Student: The target is the divalent-cation tolerance protein CutA, from an unclassified member of Candidatus Hadarchaeia: MFSIVLTTVKDRREANRISRALVSEKLAACVSIIPNVSSVYRWQGRVEKSREMILVIKTATKKMERLTSRIRELHSYQVPEIISLKVQGGLPQYLKWLKESLD

The starting antibody Fv, numbered sequentially along each chain, is: VH: QVHLVQSGSELKKPGASVKVSCKASGYTFTNSKMKWVRQAPGQGLEWMGWIFPGTGFTAYAQGFTGRFVFSLDTSVDTAFLEISSLKTEDTGIYYCATTDLRLLNTPHASTFSMTVWGRGTLVTVSS VL: QSVLTQPPSASGTPGQSVNISCSGSSSIDEESYVYWYQQLPGTAPKLLIYRNDERPSGVPDRFSGSKSDTSASLAISGLRSEDEADYYCATDADDGLNLLFGGGTKLTVL

Predicted starting complex, target first:
């Protein structure tokens, strides 16, 4: 089945580099880049804020282990956000394309 | 605490090889990238690249893709830098460095936020 | 390859402020992160500033960083004799996987 993986990156250069690598290596069928994200979180007793971009990565669930490892290799953050959501359903023609894009 | 202990200084002739070690402690070795930085005598810092102990993936800076090899022994939490076919221009101090997020204001800090450094290994290459 | 340019030297007297510049029109833009490293004589480098203007634990607030269009600056206020060191700026290299150091600035405290 299919998964959506979310990761946040520090800038446009990183977003493009990771997206191109994942798609060209067939670890993702598609990566959507959402710019201008403000992340608000608690860290070491303080509320902190970071400006980031979100990568929305569409992939097959069977690719998840290799995808996660590859993101860790390419990602500049020490501990990157890498979280996944199961795709419950979708347009059959799109899902077929998604599968074929990953072999 | 996070510590990086590097091997002692080396005196080599041109054409020889050297292997510098960097033993890590105080963190899970496979969770943090290990960076290598060179400094020739009287010169500035020069970025060499890094290795990720989690997968063994390496990234070499331009100019370090030939005679320079990063490697690991994860059973003893140690990273290595090997330099083959040594030249006199390889003379310098070789540092390893890593990141301890506990010293930083955000978990979103880049691996280039190198909060922990080894003391450096002097490699002298002379005829 | 991109270059980060720093003045080779800077000086100040104790108690004064000093700024060390780092320029790189092709290496620094509005999205770049700039780092600053201090190297005291005979020692390993120490991270002073990351993410343009943030200080790790243990770095006093008299060290501050700033970044604009194609340049960055390290400011040191309340200058002390122990601040005499080499200072390096750094940013992501063009490949996005590696780091690029500036040439370094030797700070003398007179």
């Amino acid at each position: 089945m299919f998964s959506i993986v979310l990761t946040t990156v520090k800038d446009r250069r990183e977003a493009n580099r990771i997206s191109r690598a994942l798609v060209s290596e067939k670890l993702a069928a598609c990566v959507s880049i959402i710019p201008n994200v403000s992340s608000v979180y608690r860290w070491q007793g303080r509320v902190e804020k970071s400006r980031e971009m979100i990568l929305v990565i569409k992939t097959a669930t069977k690719k998840m282990e290799r995808l996660t490892s590859r993101i860790r290799e390419l990602h500049s953050y020490q501990v990157p956000e890498i979280i996944s959501l199961k795709v419950q359903g979708g347009l059959p023609q799109y899902l077929k394309w998604l599968k074929e894009s990953l072999d | 605490q996070v510590h990086l202990v590097q091997s002692g200084s080396e005196l080599k002739k041109p054409g020889a090889s050297v292997k510098v070690s960097c033993k890590a402690s105080g963190y899970t070795f496979t969770n943090s990238k290990m960076k290598w930085v060179r400094q020739a005598p009287g010169q500035g810092l020069e970025w060499m690249g890094w290795i990720f102990p989690g997968t063994g993936f390496t990234a070499y800076a331009q100019g370090f893709t030939g005679r320079f090899v990063f490697s690991l022994d994860t059973s003893v939490d140690t990273a290595f830098l090997e330099i083959s076919s040594l030249k006199t221009e390889d003379t310098g101090i070789y540092y390893c460095a890593t990141t301890d997020l506990r010293l930083l204001n955000t978990p979103h800090a880049s691996t280039f936020s190198m909060t922990v450094w080894g003391r450096g290994t002097l490699v002298t290459v002379s005829s | 390859q991109s270059v980060l340019t720093q003045p080779p030297s800077a000086s100040g007297t104790p108690g004064q402020s000093v700024n060390i510049s780092c320029s790189g029109s092709s290496s620094i833009d509005e999205e770049s992160y700039v780092y600053w490293y201090q190297q005291l004589p005979g020692t390993a480098p120490k991270l002073l500033i990351y993410r343009n203007d943030e200080r790790p634990s243990g770095v006093p607030d008299r060290f501050s960083g700033s970044k604009s269009d194609t340049s960055a600056s390290l400011a040191i206020s309340g200058l002390r004799s122990e601040d005499e060191a080499d200072y390096y700026c750094a940013t992501d290299a063009d490949d996005g996987l590696n780091l690029l150091f500036g040439g370094g600035t030797k700070l003398t405290v007179l």

How does it sit?

Tutor: All structures and binding effects here come from computation, not measurement. The third heavy-chain loop lies against target Tyr41 and Trp43 and pairs with the backbone of target Ser76 and Gln78. The other heavy-chain loops gather around target Arg72 and Glu73, on a helix. The light chain meets target Lys10 and its neighbors.

Student: What does aspartate in place of heavy-chain Ser110 do, with threonine in place of light-chain Asp92?

Tutor: Computed binding goes down. Ser110 only grazes the target, whereas the new aspartate forms a salt bridge with target Lys10. However, the light chain loses its bridges to target Lys10 and Arg12, which may outweigh that gain.

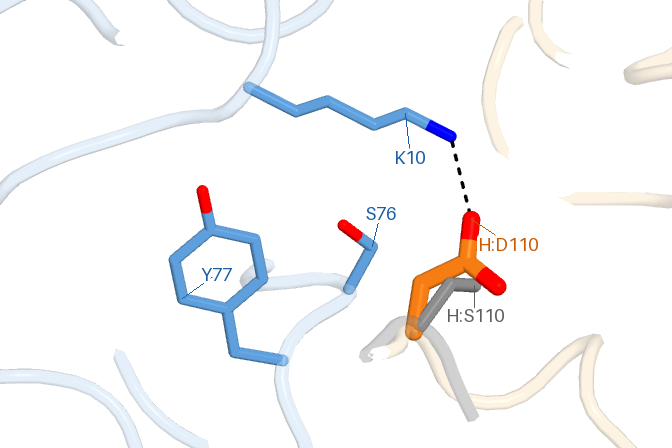
Aspartate in place of heavy-chain Ser110 near target Lys10 and Ser76, with the old side chain gray, the new orange and the target blue. Only one of the repeated predictions is pictured each time, with dashes for its possible hydrogen bonds; only those that persist from model to model count as bonds in the text.

Student: And tyrosine in place of heavy-chain Lys33?

Tutor: That is expected to hurt badly. Lysine hydrogen-bonds to the backbone of target Arg72, Glu73 and His75, and with tyrosine no reliable complex emerges. A bulky ring probably cannot replace an amine at this helix end.

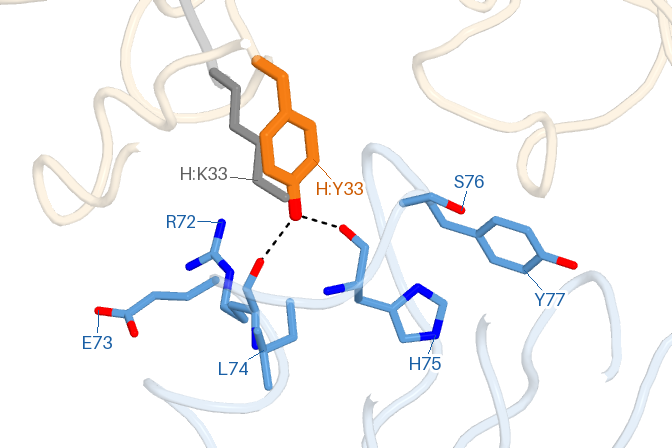
Tyrosine in place of heavy-chain Lys33, near target Arg72, Glu73 and His75.

Student: Serine in place of light-chain Asp95?

Tutor: Computed binding holds steady. Serine sits closer against target Arg17 and gains a backbone hydrogen bond to it, but light-chain Gly96 loses its own, apparently an even trade.

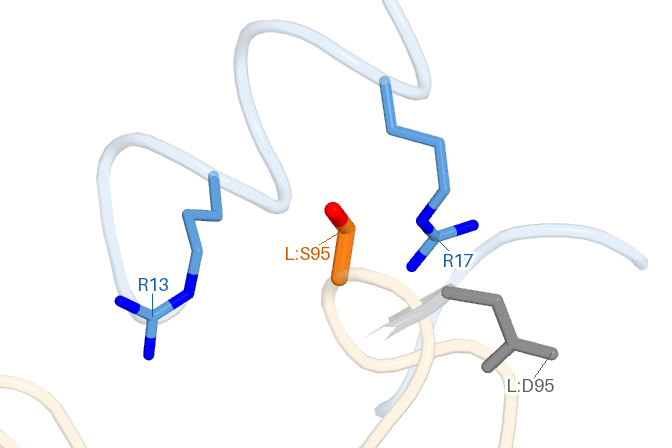
Serine in place of light-chain Asp95, near target Arg13 and Arg17, with the old binder overlaid on the new pose.

Student: What about histidine in place of heavy-chain Thr55, plus methionine in place of light-chain Arg51?

Tutor: The predicted effect is negative. Histidine hydrogen-bonds to target Ser69 instead of Glu73, while methionine loses arginine's bond to target Ser50. Either loss could be responsible.

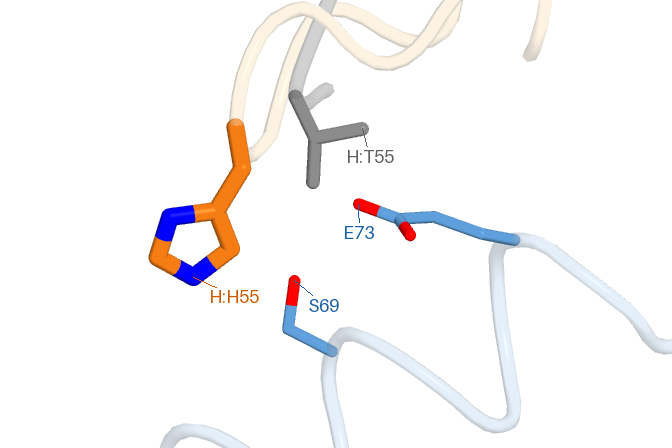
Histidine in place of heavy-chain Thr55, near target Ser69 and Glu73.

Student: Aspartate in place of light-chain Glu30?

Tutor: The change is computed to be neutral. Neither acid keeps a lasting contact with the target.

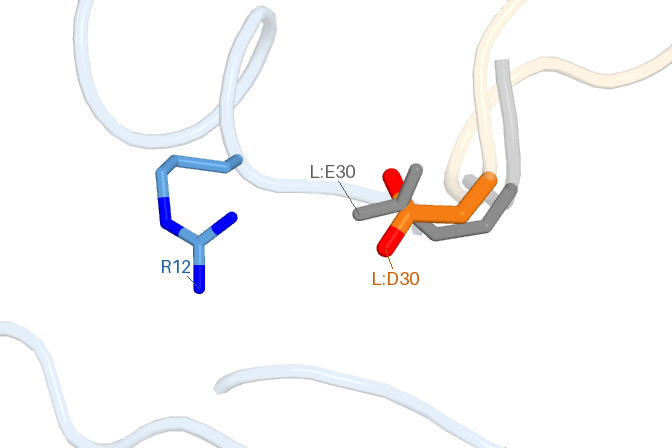
Aspartate in place of light-chain Glu30, shown with target Arg12.

Student: Tryptophan in place of heavy-chain Lys33, with valine in place of heavy-chain Thr106?

Tutor: This trial is far inferior by the score, and its pose is uncertain. Valine lacks the hydroxyl for a bond to target Tyr41, though the earlier tyrosine suggests that losing the lysine could be enough.

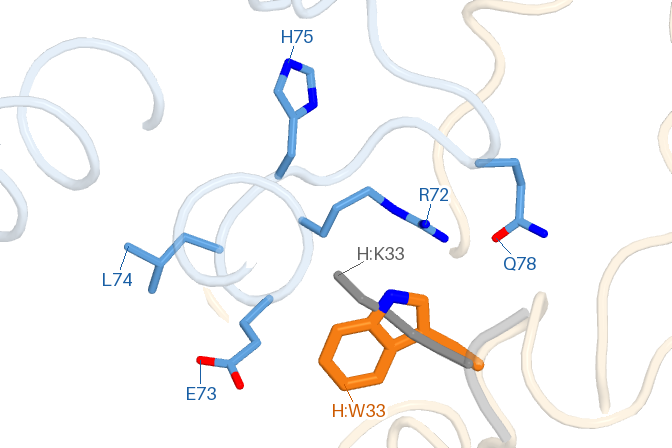
Tryptophan in place of heavy-chain Lys33, near target Arg72, Glu73 and His75.

Student: How does arginine in place of heavy-chain Thr55 fare?

Tutor: It is computed to be unfavorable. A salt bridge to target Glu73 replaces threonine's hydrogen bond and packing. Together with the histidine trial, this suggests that a compact fit matters more here than charge.

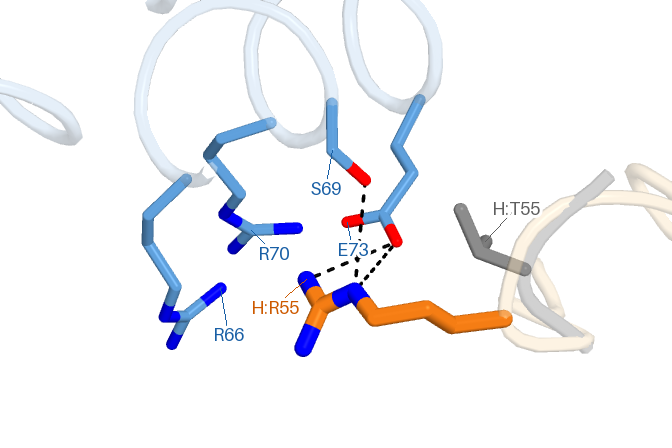
Arginine in place of heavy-chain Thr55, near target Ser69, Arg70 and Glu73.

Student: Serine in place of heavy-chain Asn31, and threonine in place of heavy-chain Ser110?

Tutor: Computed binding goes up, so both enter the parent, the design that further changes build on. Threonine, with its extra methyl, rests against target Lys10 and Ser76. Heavy-chain position 31 still only brushes the target, but neighboring Thr30 gains a backbone bond to target Arg72. Neither change can be credited alone.

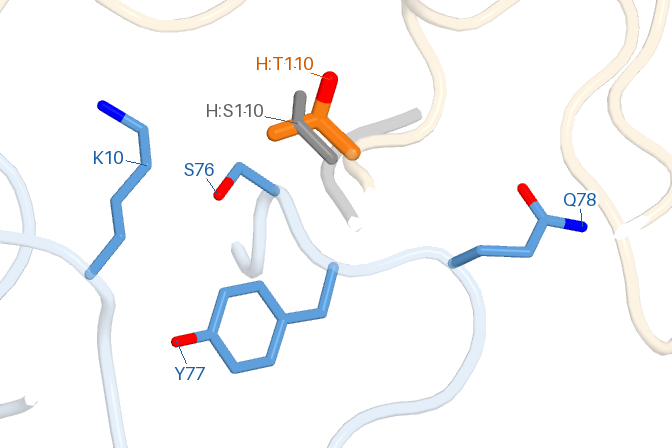
Threonine in place of heavy-chain Ser110, near target Lys10 and Ser76.

Student: Glutamate in place of light-chain Tyr33?

Tutor: It roughly ties with the parent by the score. Tyrosine's packing against target Lys10 fades, and glutamate forms no salt bridge there, so that packing may be dispensable.

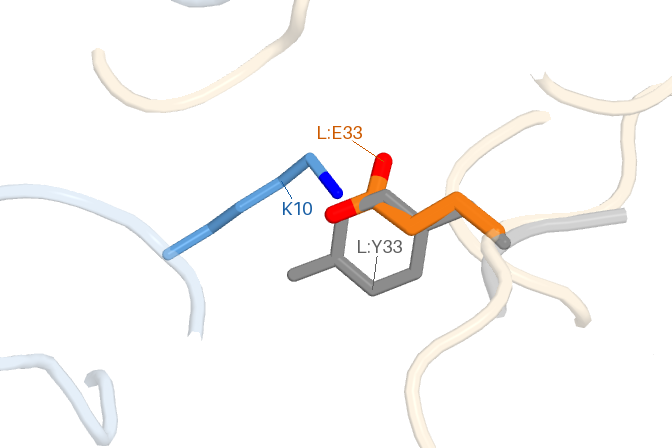
Glutamate in place of light-chain Tyr33, near target Lys10.

Student: What of alanine in place of heavy-chain Phe57, with isoleucine in place of heavy-chain Thr110?

Tutor: The predicted effect is strongly negative, with no trustworthy pose. Alanine removes the ring lying against target Glu73, and isoleucine might crowd target Lys10 and Ser76, but the cause is unresolved.

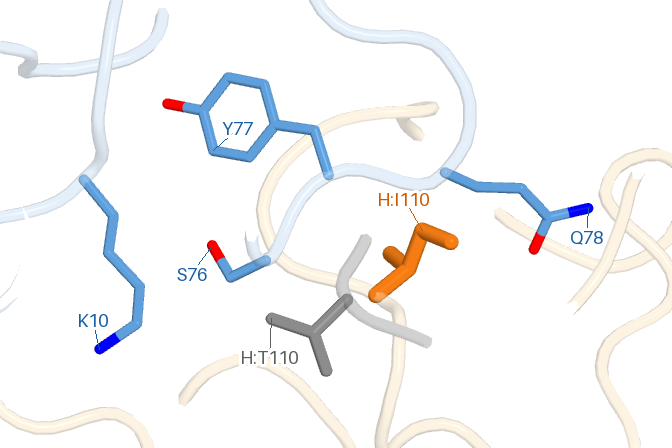
Isoleucine in place of heavy-chain Thr110, near target Lys10 and Ser76.

Student: Arginine in place of heavy-chain Pro107?

Tutor: That is expected to help, and it joins the parent. Arginine keeps proline's packing against target Tyr41 and Trp43 and adds a hydrogen bond to the backbone of target Val79. A long, positive side chain plausibly suits these aromatic rings.

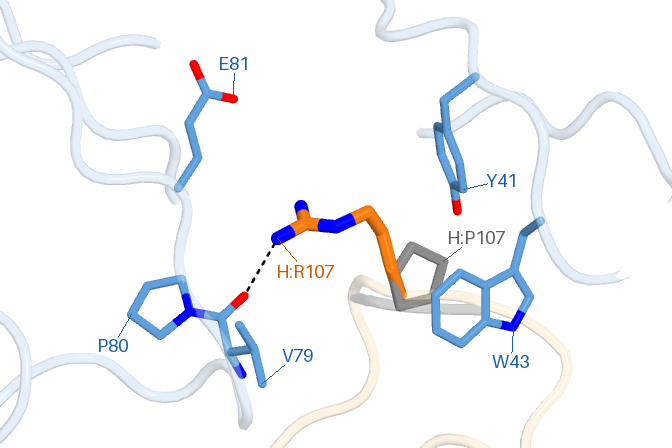
Arginine in place of heavy-chain Pro107, near target Tyr41, Trp43 and Val79.

Student: And prolines in place of heavy-chain Asn105 and Arg107?

Tutor: Computed binding goes down sharply. The bond to target Val79 disappears, as does heavy-chain Thr99's backbone bond to target Gln78. Undoing the arginine probably explains part of this. Heavy-chain position 105 makes little contact either way, but proline there may strain the loop.

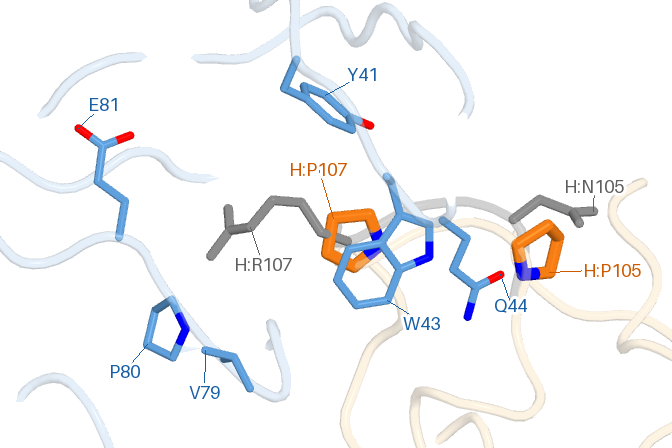
Prolines in place of heavy-chain Asn105 and Arg107, near target Tyr41, Trp43 and Gln44.

Student: Tyrosine in place of heavy-chain Phe52, with tryptophan in place of heavy-chain Leu104?

Tutor: The pair is expected to hurt. Tyrosine extends the packing from target Arg72 to Glu73, while tryptophan leans on target Trp43 but loses leucine's backbone bond to it. Heavy-chain Thr99 also loses its bond to target Gln78, so the loop may be seated less well.

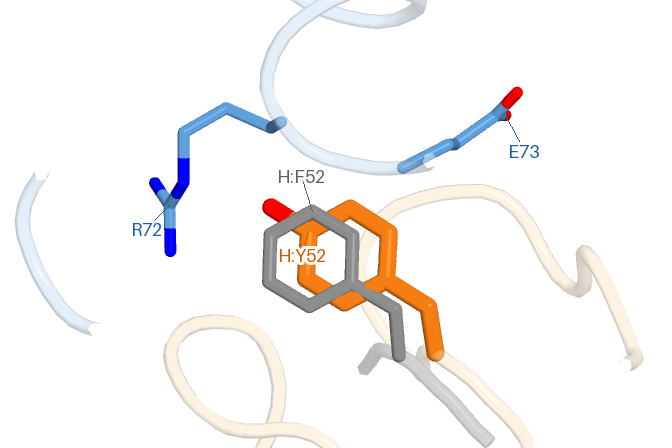
Tyrosine in place of heavy-chain Phe52, near target Arg72 and Glu73.

Student: Serine in place of heavy-chain Arg102, and lysine in place of heavy-chain Arg107?

Tutor: The predicted effect is negligible, and the parent stays. Serine keeps the backbone bond to target Gln44. Lysine still lies against target Tyr41 and Trp43 but misses Val79, hinting that length and charge matter more than that bond. A new backbone bond from heavy-chain Leu104 to target Gln44 could also compensate.

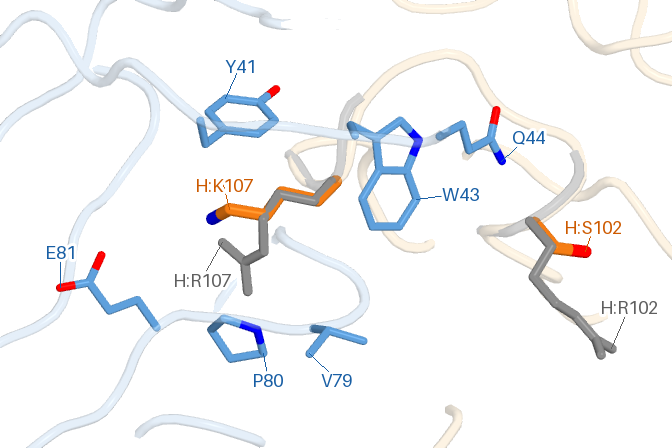
Lysine in place of heavy-chain Arg107 and serine in place of heavy-chain Arg102, near target Tyr41, Trp43 and Gln44.

Student: How about aspartate in place of heavy-chain Phe52, with tyrosine in place of heavy-chain Phe57?

Tutor: That is inferior by the score. Tyrosine preserves the contact with target Glu73, while aspartate swaps packing against target Arg72 for a salt bridge. The bridge may not repay the lost ring and the cost of stripping water from an acid.

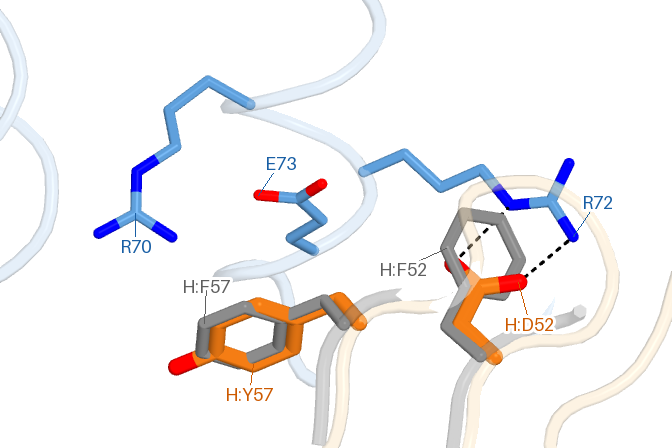
Aspartate in place of heavy-chain Phe52 and tyrosine in place of heavy-chain Phe57, near target Arg72 and Glu73.

Student: Histidine in place of heavy-chain Thr110?

Tutor: It is computed to be unfavorable. Histidine retains contact with target Lys10 and Ser76 and even bonds to the latter's backbone. Yet bonds elsewhere to target Gln78 and Arg13 vanish, suggesting that the larger ring shifts the interface.

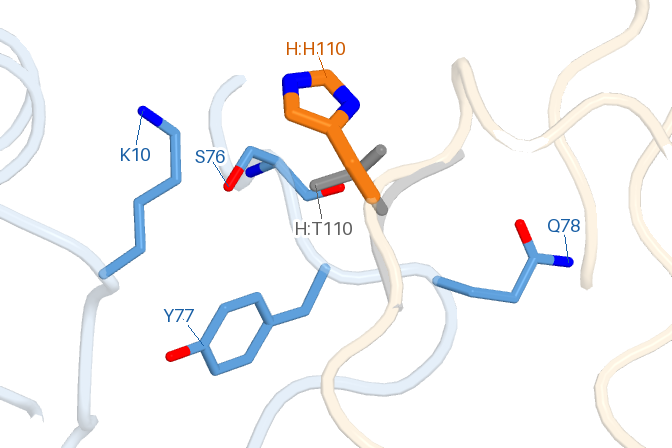
Histidine in place of heavy-chain Thr110, near target Lys10 and Ser76.

Student: Tyrosine in place of heavy-chain Phe52, with tryptophan in place of heavy-chain Phe57?

Tutor: Computed binding is about level, so the parent stands. Tyrosine adds a hydrogen bond to target Arg72, and tryptophan reaches target Arg70 as well as Glu73. Other aromatics seem tolerated, which casts suspicion on the earlier tryptophan at heavy-chain position 104.

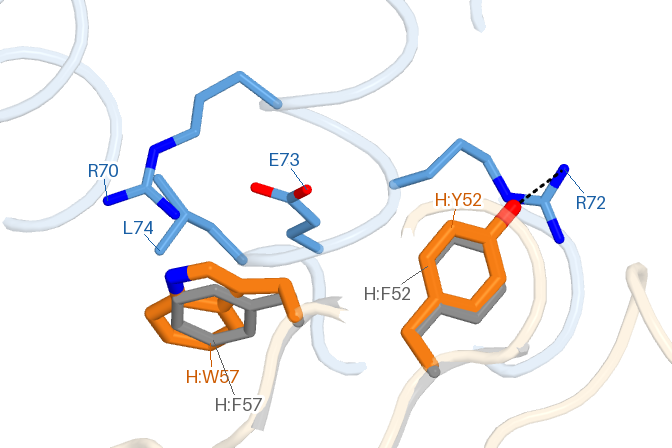
Tyrosine in place of heavy-chain Phe52 and tryptophan in place of heavy-chain Phe57, near target Arg70, Arg72 and Glu73.

Student: Which design comes out best overall?

Tutor: The one carrying heavy-chain Ser31, Arg107 and Thr110, which is far superior to the start by the score: VH: QVHLVQSGSELKKPGASVKVSCKASGYTFTSSKMKWVRQAPGQGLEWMGWIFPGTGFTAYAQGFTGRFVFSLDTSVDTAFLEISSLKTEDTGIYYCATTDLRLLNTRHATTFSMTVWGRGTLVTVSS VL: QSVLTQPPSASGTPGQSVNISCSGSSSIDEESYVYWYQQLPGTAPKLLIYRNDERPSGVPDRFSGSKSDTSASLAISGLRSEDEADYYCATDADDGLNLLFGGGTKLTVL

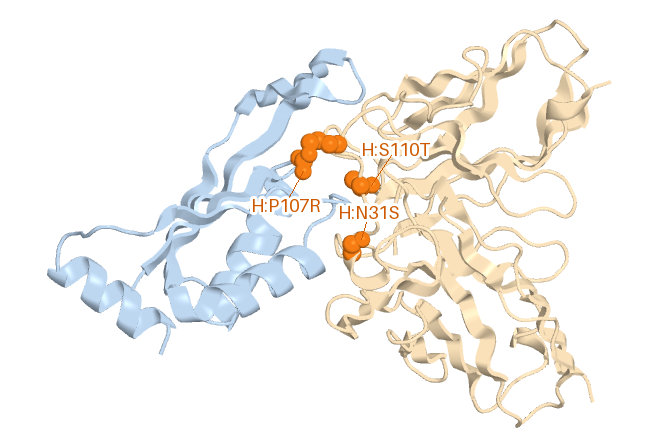
The final complex, with the target pale blue, the binder pale orange and side chains that differ from the start as orange spheres.

Student: So what does this target want from a binder?

Tutor: The predictions favor a third heavy-chain loop that keeps its backbone bonds to target Trp43, Gln44, Ser76 and Gln78. Within that loop, they favor a long, positive side chain at 107 against the target's aromatic rings and, less certainly, a small polar one such as threonine at 110. At the target helix bearing Arg72 and Glu73, they favor heavy-chain Lys33, compact Thr55 and aromatics at 52 and 57. Light-chain positions 30, 33 and 95 appear more forgiving.

They argue against rings at heavy-chain position 33, and probably against bulk at heavy-chain 55, 104 or 110 and proline at 105. A new salt bridge that costs existing packing or hydrogen bonds is not expected to help.